# An antibody Fv against an EfeO-type cupredoxin-like domain

Our target was an EfeO-type cupredoxin-like domain-containing protein from Pseudomonadota: MKKFLLLPLLLSASLPALADTPTFEITIKDHQFNPAHLEIPAHQQVKLVVKNLDDTAEEFEGEDFHAEKVVAGNSQITVLVGPFGPGEFEFFGEFHEDTAQGSLIVK

Our starting binder was this antibody Fv, numbered sequentially along each chain: VH: QITLKESGPTLVKPTQTLTLTCTFSGFSLSTTEVIYSWIRQPPGKALEWLASIHSSDRTKNNPSLKSRLTVTKDTSKNQVVLTMTNMDPVDTATYYCARTQPSGKYLIGLDVWGQGTLVTVSS VL: DIQMTQSPSSLSTSVGDRVTITCRASQGIQNFLAWYQQKPGKAPKLLIYATSKLQSGVASRFSGSGSGTDFTFTISSLQPEDVATYFCQQIQERPVTFGQGTKLEIK

The two are predicted to dock like this:
């Protein structure tokens, strides 16, 4: 009878971590964005987490980065943005356009 | 009591421009955060969103049709108007106007619909 | 665009039976799903919004559940007046999109 030597494979080598998309947060409170002007890095895709702290629904809109997504009251959404070169890209809340305004500042 | 009613031609020739009017009653176009939409349904097929207009006059068009669609509002007549250019037999459908609005935490969906108008595109 | 896929495309069953219709979104829509009933020659009627919330004036035998990408519409006990086509719709992102419909008939 031949013995099968089960060698435990102890791979102590660290696998390279996969690069994650940088994540940035915007909150909505009293129908206003905070921060109203968010800096993000140029030439890479980023993830925006939009947290709605108000009790009412809002639509997060940025035409230049193709975002038109509804966020429920006391909830959040995720929007992928870019990559873009340096510039300023406006966003707003469709249901409160006169107060809910902001921009992405890409550097 | 809120009602919507579509009006316009029921027969259109290929290449012609379709103009449909949606007339609202029971509320003013200028008083709420309301979205008015044009939706179509080809016979036996799924509903398709065409375009919307917000009570603040911001408009959105379905990207697949955007160059063909114009939506305008006439506040004095409580009307929303759809213009659709270069009609083709595949555009034969029942055309509806409908509305949605925010309600607290959520959007309600299309809670009020007109009766619809069948538009046939044929030579 | 977010595609909505309904199943089954048609269903024939008996009065008093439980009816189940499913809807799958091609990407997550959180709970931004509505259900409509459409009788021949009539406009759609909203039954359910936000996945599970019953519209005012709608019978309690209608219900909805699900989240993310997978949603279910149920009629607890089929009535003769429920013969119709049923559609799901996502309303989180534009273009808002509808399922192909499920035609419900009585044997």
């Amino acid at each position: 009878m031949k013995k099968f030597l089960l060698l435990p494979l102890l791979l102590s080598a660290s696998l390279p971590a996969l690069a994650d998309t940088p994540t940035f947060e915007i909150t909505i409170k009293d129908h206003q964005f905070n921060p109203a002007h968010l800096e993000i890095p140029a030439h890479q895709q980023v993830k925006l987490v939009v947290k709605n702290l108000d009790d009412t629904a809002e639509e997060f809109e940025g035409e230049d980065f193709h975002a038109e997504k509804v966020v429920a009251g006391n909830s959040q959404i995720t929007v992928l943005v870019g990559p873009f070169g340096p510039g300023e890209f406006e966003f707003f809340g469709e249901f409160h356009e006169d107060t809910a305004q902001g921009s992405l500042i890409v550097k | 009591q809120i009602t919507l009613k579509e009006s316009g031609p029921t027969l259109v020739k290929p290449t012609q421009t379709l103009t449909l009017t949606c007339t609202f009653s029971g509320f003013s176009l200028s008083t709420t955060e309301v979205i008015y939409s044009w939706i179509r349904q080809p016979p036996g097929k799924a509903l398709e969103w065409l375009a919307s207009i917000h009570s603040s006059d911001r408009t959105k068009n379905n990207p697949s049709l955007k160059s063909r669609l114009t939506v305008t509002k006439d506040t004095s007549k409580n009307q929303v108007v759809l213009t659709m250019t270069n009609m083709d037999p595949v555009d034969t459908a029942t055309y509806y106007c409908a509305r949605t609005q925010p309600s607290g935490k959520y959007l309600i969906g299309l809670d009020v619909w007109g009766q619809g108008t069948l538009v046939t595109v044929s030579s | 665009d977010i595609q909505m896929t309904q199943s089954p495309s048609s269903l024939s069953t008996s009065v008093g039976d439980r009816v189940t219709i499913t809807c799958r979104a091609s990407q997550g829509i959180q709970n931004f799903l509505a259900w409509y009933q459409q009788k021949p020659g009539k406009a759609p009627k909203l039954l359910i919004y936000a996945t599970s919330k019953l519209q005012s004036g709608v019978a309690s035998r209608f219900s909805g559940s699900g989240s993310g990408t997978d949603f279910t519409f149920t009629i607890s006990s089929l009535q003769p007046e429920d013969v119709a086509t049923y559609f799901c719709q996502q309303i989180q992102e534009r273009p808002v999109t509808f399922g192909q419909g499920t035609k419900l008939e009585i044997k």

The site on the target combined a hydrophobic patch, around V70 and F95, with an acidic flank including E59, E61, E68, E94 and E97. The heavy chain covered F95 and most of those acids, while the light chain lay along the strand carrying K69, V70 and V71.

Nothing was measured at the bench: all structures were predicted, and a model's rating of the interface decided each outcome. Each mutant was built from, and compared with, the best design so far, called the reference.

## Light-chain Q92K

We began in CDR-L3, where Q92 leaned against target K69 and hydrogen-bonded to the backbone of V70. With lysine there, predicted affinity was far lower. The model could not place the binder reliably, but a positive charge beside target K69 was a plausible cause.

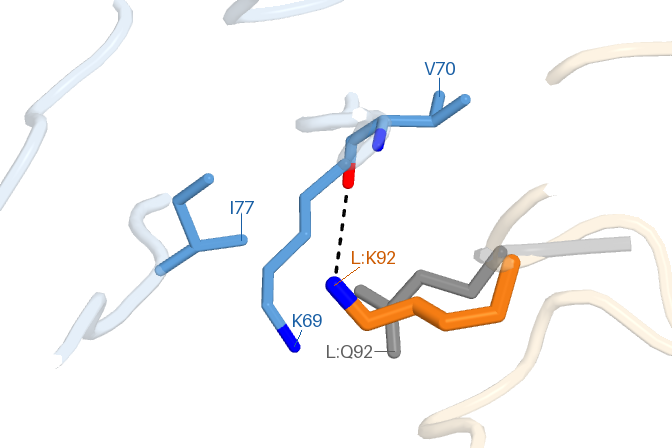
Light-chain Q92K, with the old side chain gray, the new one orange, and target K69, V70 and I77 blue. The close-ups each come from a single predicted structure, whose polar contacts are dashed; the text counts only contacts that most of the models share.

## Heavy-chain E33Q+P102A

E33 in CDR-H1 grazed target E94 and F95, while P102 in CDR-H3 rested on F95. The double mutant was a better predicted binder and became the reference. Q33 lay against F95 and hydrogen-bonded to its backbone, and A102 kept proline's contact. Removing a negative charge near target E94 may have helped, though neither swap was tested alone.

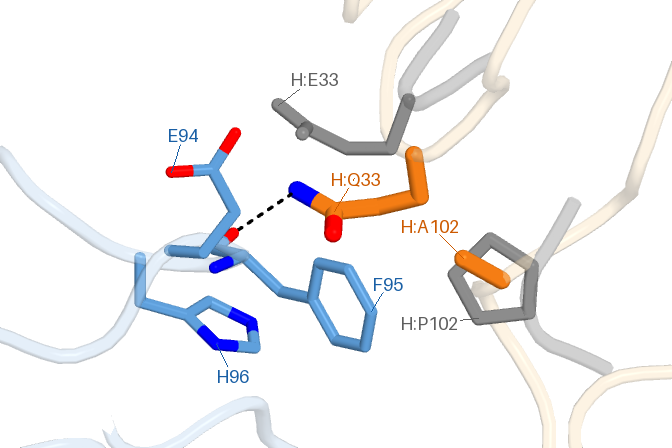
Heavy-chain E33Q+P102A beside target E94, F95 and H96.

## Light-chain R94H

R94 in CDR-L3 formed a salt bridge with target E59. Histidine left predicted affinity about the same, and arginine stayed. H94 hardly reached the target, but heavy-chain K60 gained bridges to target E59 and E94, perhaps compensating.

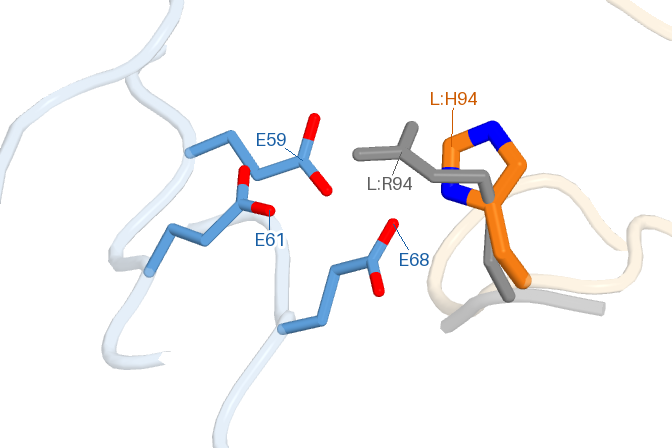
Light-chain R94H near target E59, E61 and E68.

## Heavy-chain Q33G

Back in CDR-H1, Q33 touched target F95 and bonded to its backbone. The glycine mutant was comparable by the score and was not adopted. Glycine made no lasting contact, suggesting that glutamine's interactions mattered little.

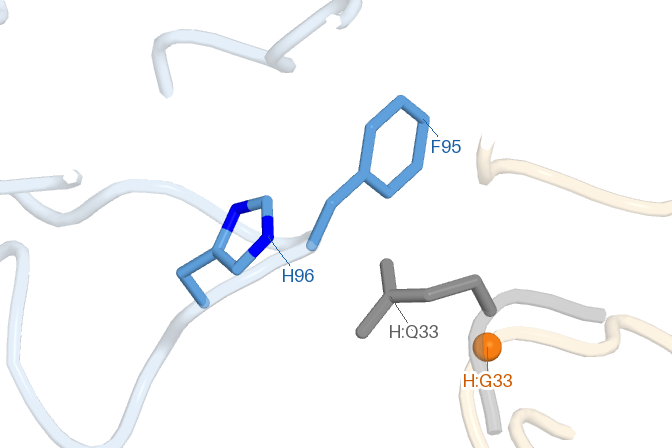
Heavy-chain Q33G with target F95 and H96.

## Light-chain F32N

The ring of F32 in CDR-L1 spanned target V70, V71 and A72. Asparagine made the Fv far less likely to bind, by the model. It merely brushed V70, and light-chain Q30 lost its bond to target Q76. A small polar group probably could not cover this hydrophobic stretch.

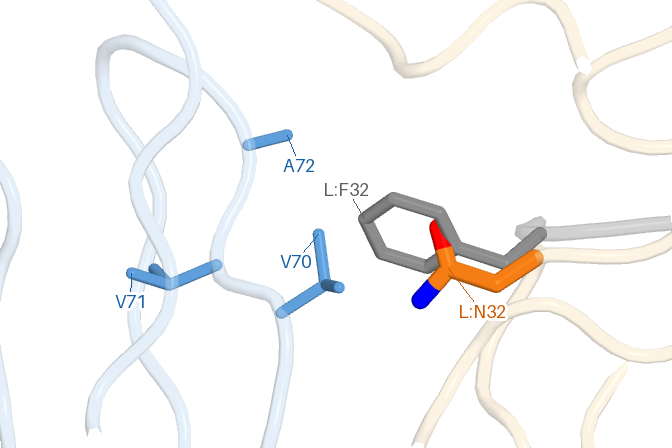
Light-chain F32N facing target V70, V71 and A72.

## Heavy-chain H54Y

In CDR-H2, H54 sat against target F95. Predicted affinity was higher with tyrosine, and this mutant became the reference. Y54 still met F95, pressed against target E94 and hydrogen-bonded to E59. Its hydroxyl-tipped ring seemed suited to the border between hydrophobic and acidic surfaces.

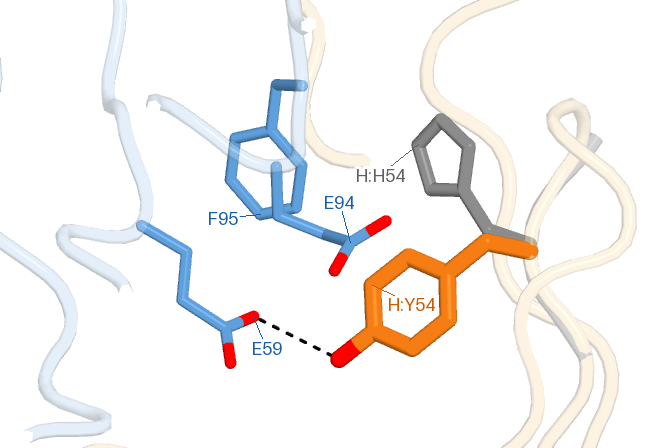
Heavy-chain H54Y among target E59, E94 and F95.

## Heavy-chain K60N+L107D

K60 in CDR-H2 formed salt bridges with target E61 and E68, and L107 in CDR-H3 touched target V70 and F95. Together, the swaps were expected to reduce affinity sharply, and no trustworthy arrangement of the complex emerged. Removing a partner for the acids or putting a charge on the hydrophobic patch could each have been responsible.

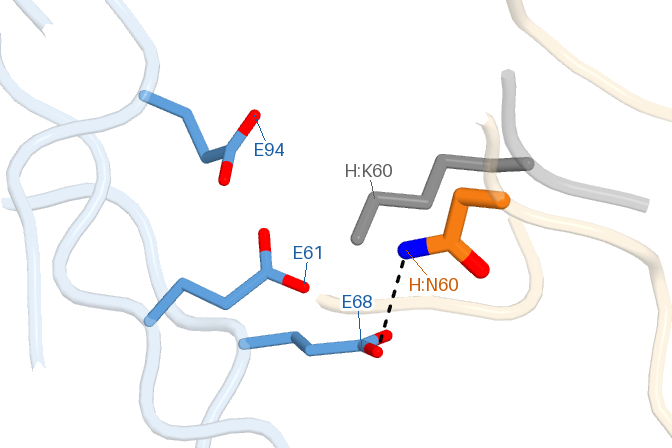
Heavy-chain K60N with target E61, E68 and E94.

## Heavy-chain Y54V + light-chain F32M

Here two rings were replaced: heavy-chain Y54, which engaged target E59, E94 and F95, and light-chain F32, which covered target V70 through A72. The result was a much poorer predicted binder. Valine retained only E94, methionine missed V71, and light-chain E93 lost its salt bridge to target K69. Both rings may have supplied useful surface, but their shares could not be separated.

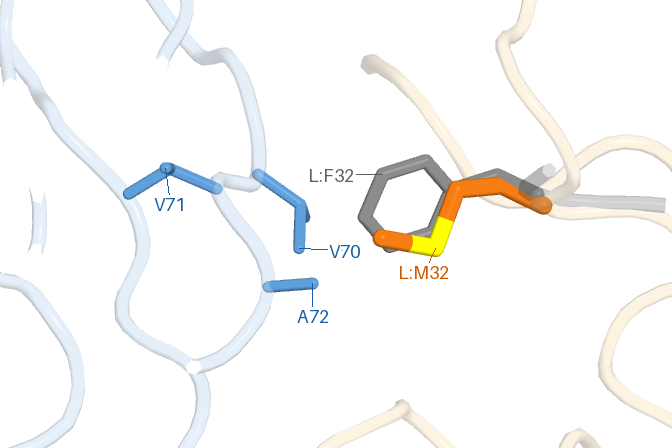
Light-chain F32M alongside target V70, V71 and A72.

## Heavy-chain I35L

I35 in CDR-H1 was another neighbor of target F95. With leucine, the Fv was about as likely to bind, by the model, so the reference stood. Leucine preserved that contact, as one might expect of an isomer, and new contacts elsewhere with target H96 and E97 brought no evident benefit.

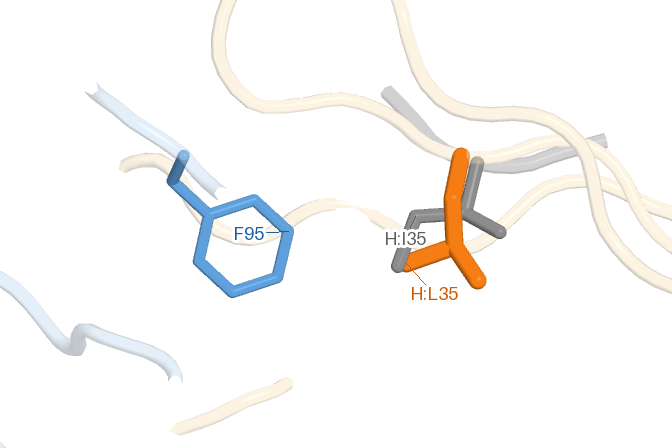
Heavy-chain I35L next to target F95.

## Light-chain F32S

We returned to the ring lying over target V70, V71 and A72, this time with serine. The mutant was inferior by the score. Serine held no stable contact, and light-chain Q92 lost its close fit against target K69 and V70. The ring may therefore have supported neighboring contacts as well as making its own.

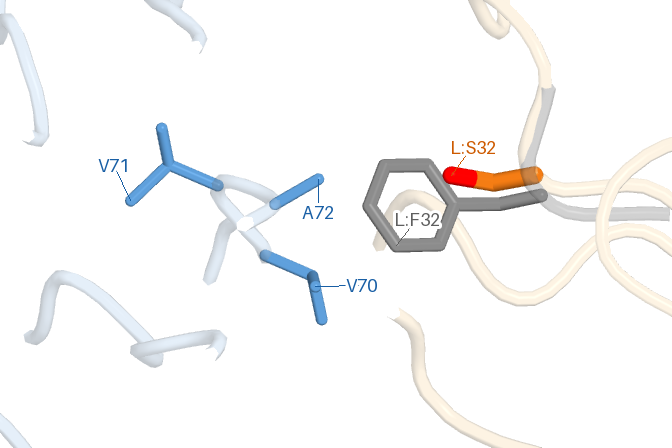
Light-chain F32S opposite target V70, V71 and A72.

## Heavy-chain Q33G, with Y54 present

In the current reference, Q33 hydrogen-bonded to target H96. Swapping it for glycine again left predicted affinity essentially unchanged, and glutamine was retained. The bond disappeared with nothing replacing it, so it too appeared dispensable.

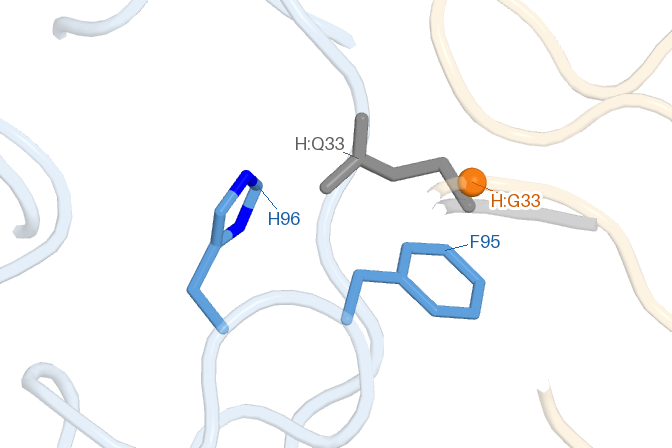
Heavy-chain Q33G beside target F95 and H96.

## Heavy-chain I108T

I108 in CDR-H3 had no persistent contact with the target. The threonine mutant was superior by the score and became the reference. Threonine had no such contact either, so the contacts did not explain the gain; an effect on loop shape was only a guess.

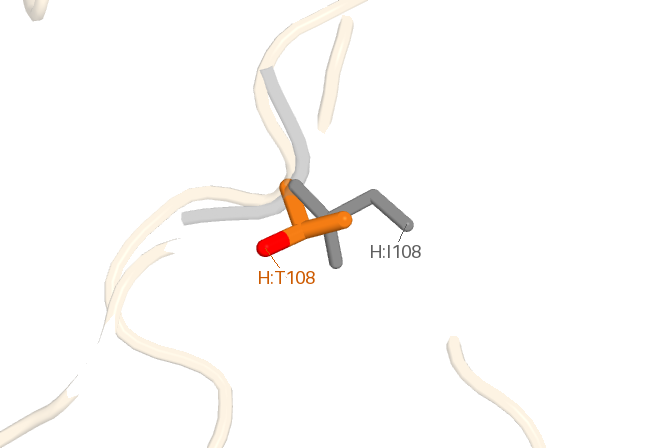
Heavy-chain I108T, with no target residue close enough to draw.

## Heavy-chain A102W

Earlier in the same loop, the small A102 nestled against target F95. Tryptophan gave a far poorer predicted binder. It still touched F95, but heavy-chain Q33 lost its bond to target H96. Since the glycine mutant had managed without that bond, crowding was the likelier explanation at a position that had accommodated alanine and proline.

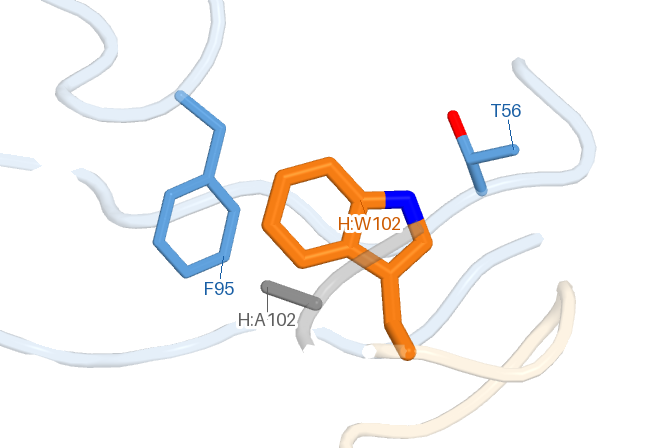
Heavy-chain A102W near target T56 and F95.

## Light-chain Q92D

By now Q92 fitted against target K69 and V70, bonding to the V70 backbone through both its own backbone and its side chain. Aspartate was expected to reduce affinity greatly. It formed a salt bridge with K69, but the V70 bonds vanished, as did the bond from light-chain Q30 to target Q76. With both charges faring badly, the position seemed to need glutamine's neutral amide, which can donate a hydrogen bond where a carboxylate cannot.

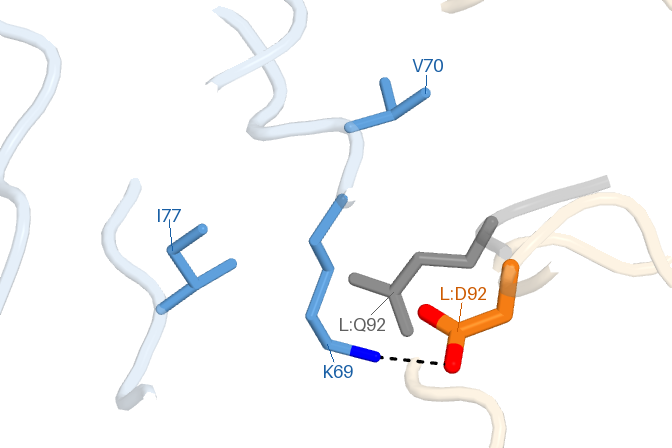
Light-chain Q92D with target K69, V70 and I77.

## Heavy-chain Y54H

This swap restored histidine where tyrosine contacted target E59, E94 and F95. Predicted affinity was lower. Histidine kept only F95, supporting the idea that tyrosine's reach toward the acids mattered.

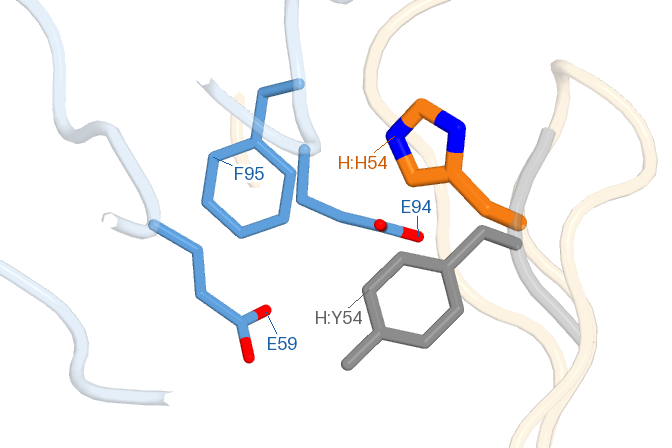
Heavy-chain Y54H facing target E59, E94 and F95.

## Light-chain Q30V

Q30 in CDR-L1 hydrogen-bonded to the backbone of target Q76. By the model, the valine mutant was much less likely to bind. Valine only skimmed target S75 and Q76, and light-chain Q92 lost its snug contact with target K69 and V70. Lacking a polar tip, valine probably left this edge untethered.

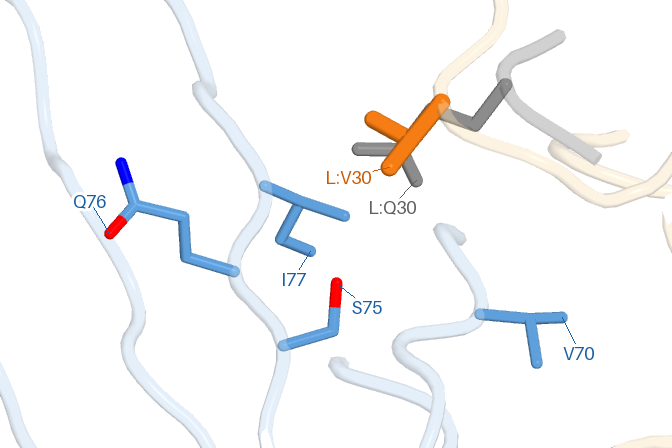
Light-chain Q30V near target V70, S75, Q76 and I77.

## Heavy-chain Y54R

Next, arginine replaced the tyrosine that bonded to target E59 and lay against E94 and F95. This mutant was a poorer predicted binder. Arginine made salt bridges to both acids but gave up F95, and heavy-chain S56 lost a hydrogen bond to target E94. Complementary charge apparently could not replace the ring's fit.

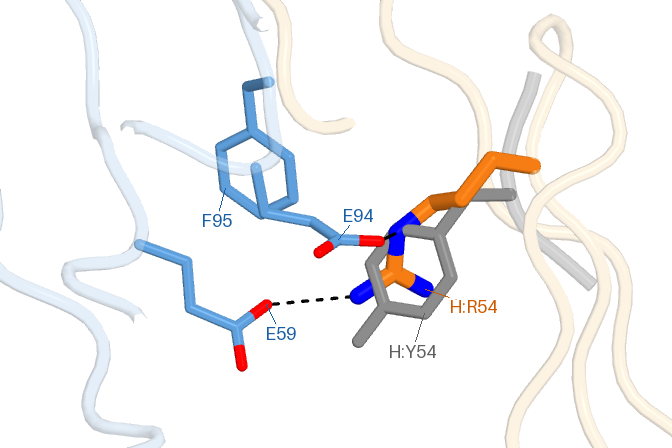
Heavy-chain Y54R among target E59, E94 and F95.

## Heavy-chain K105R + light-chain Q30N

K105 in CDR-H3 touched target G73 and bonded to it backbone to backbone, while light-chain Q30 held the backbone of target Q76. The pair of swaps was markedly inferior by the score. Arginine kept the G73 contacts and added a hydrogen bond, whereas asparagine lost Q76 and only grazed target I77. Light-chain Q92 loosened as it had with Q30V, which made the shorter amide the likelier cause, although this mutant did not isolate it.

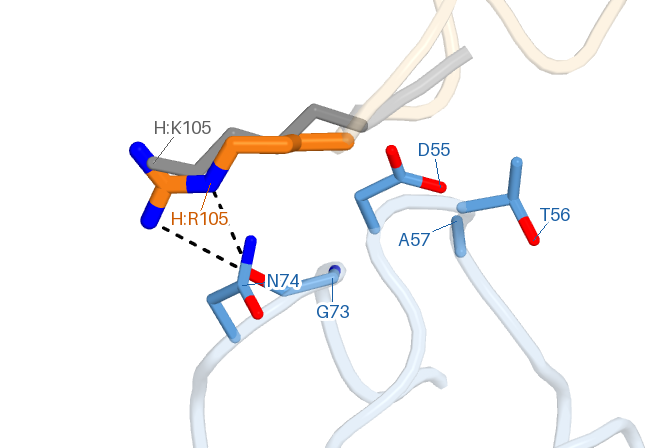
Heavy-chain K105R with target D55, T56, A57, G73 and N74.

## The final design and what the predictions favored

The best variant overall carried heavy-chain E33Q+H54Y+P102A+I108T and an unchanged light chain. It was a far better predicted binder than the start, with a confidently modelled interface.

Its sequence was: VH: QITLKESGPTLVKPTQTLTLTCTFSGFSLSTTQVIYSWIRQPPGKALEWLASIYSSDRTKNNPSLKSRLTVTKDTSKNQVVLTMTNMDPVDTATYYCARTQASGKYLTGLDVWGQGTLVTVSS VL: DIQMTQSPSSLSTSVGDRVTITCRASQGIQNFLAWYQQKPGKAPKLLIYATSKLQSGVASRFSGSGSGTDFTFTISSLQPEDVATYFCQQIQERPVTFGQGTKLEIK

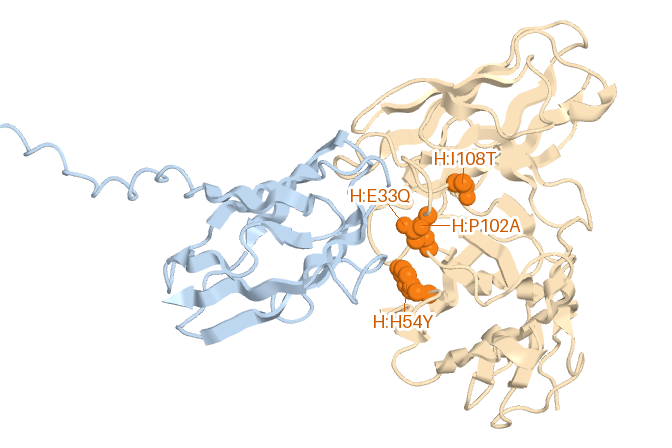
The whole final complex, with the target pale blue, the binder pale orange and side chains differing from the start as orange spheres.

So what did this target want? Along its K69 to Q76 stretch, the predictions favored an aromatic ring at light-chain 32, flanked by glutamines at light-chain 30 and 92 that could reach the target's backbone. Every mutant altering one of these fared worse.

Around target F95, they favored tyrosine at heavy-chain 54, a compact residue at 102 and an aliphatic one at 35. Heavy-chain 33 accepted neutral glutamine or glycine, and threonine was preferred to isoleucine at 108 for reasons unknown. The best design also kept heavy-chain L107 on the hydrophobic patch and met the acids with heavy-chain R58 and K60 and light-chain R94, though the last tolerated histidine.

The predictions argued against bulk at heavy-chain 102, charge at light-chain 92, shorter side chains at light-chain 30 and 32, and the heavy-chain K60N+L107D pair. They also argued against trading a well-fitted ring or backbone hydrogen bonds for a new salt bridge.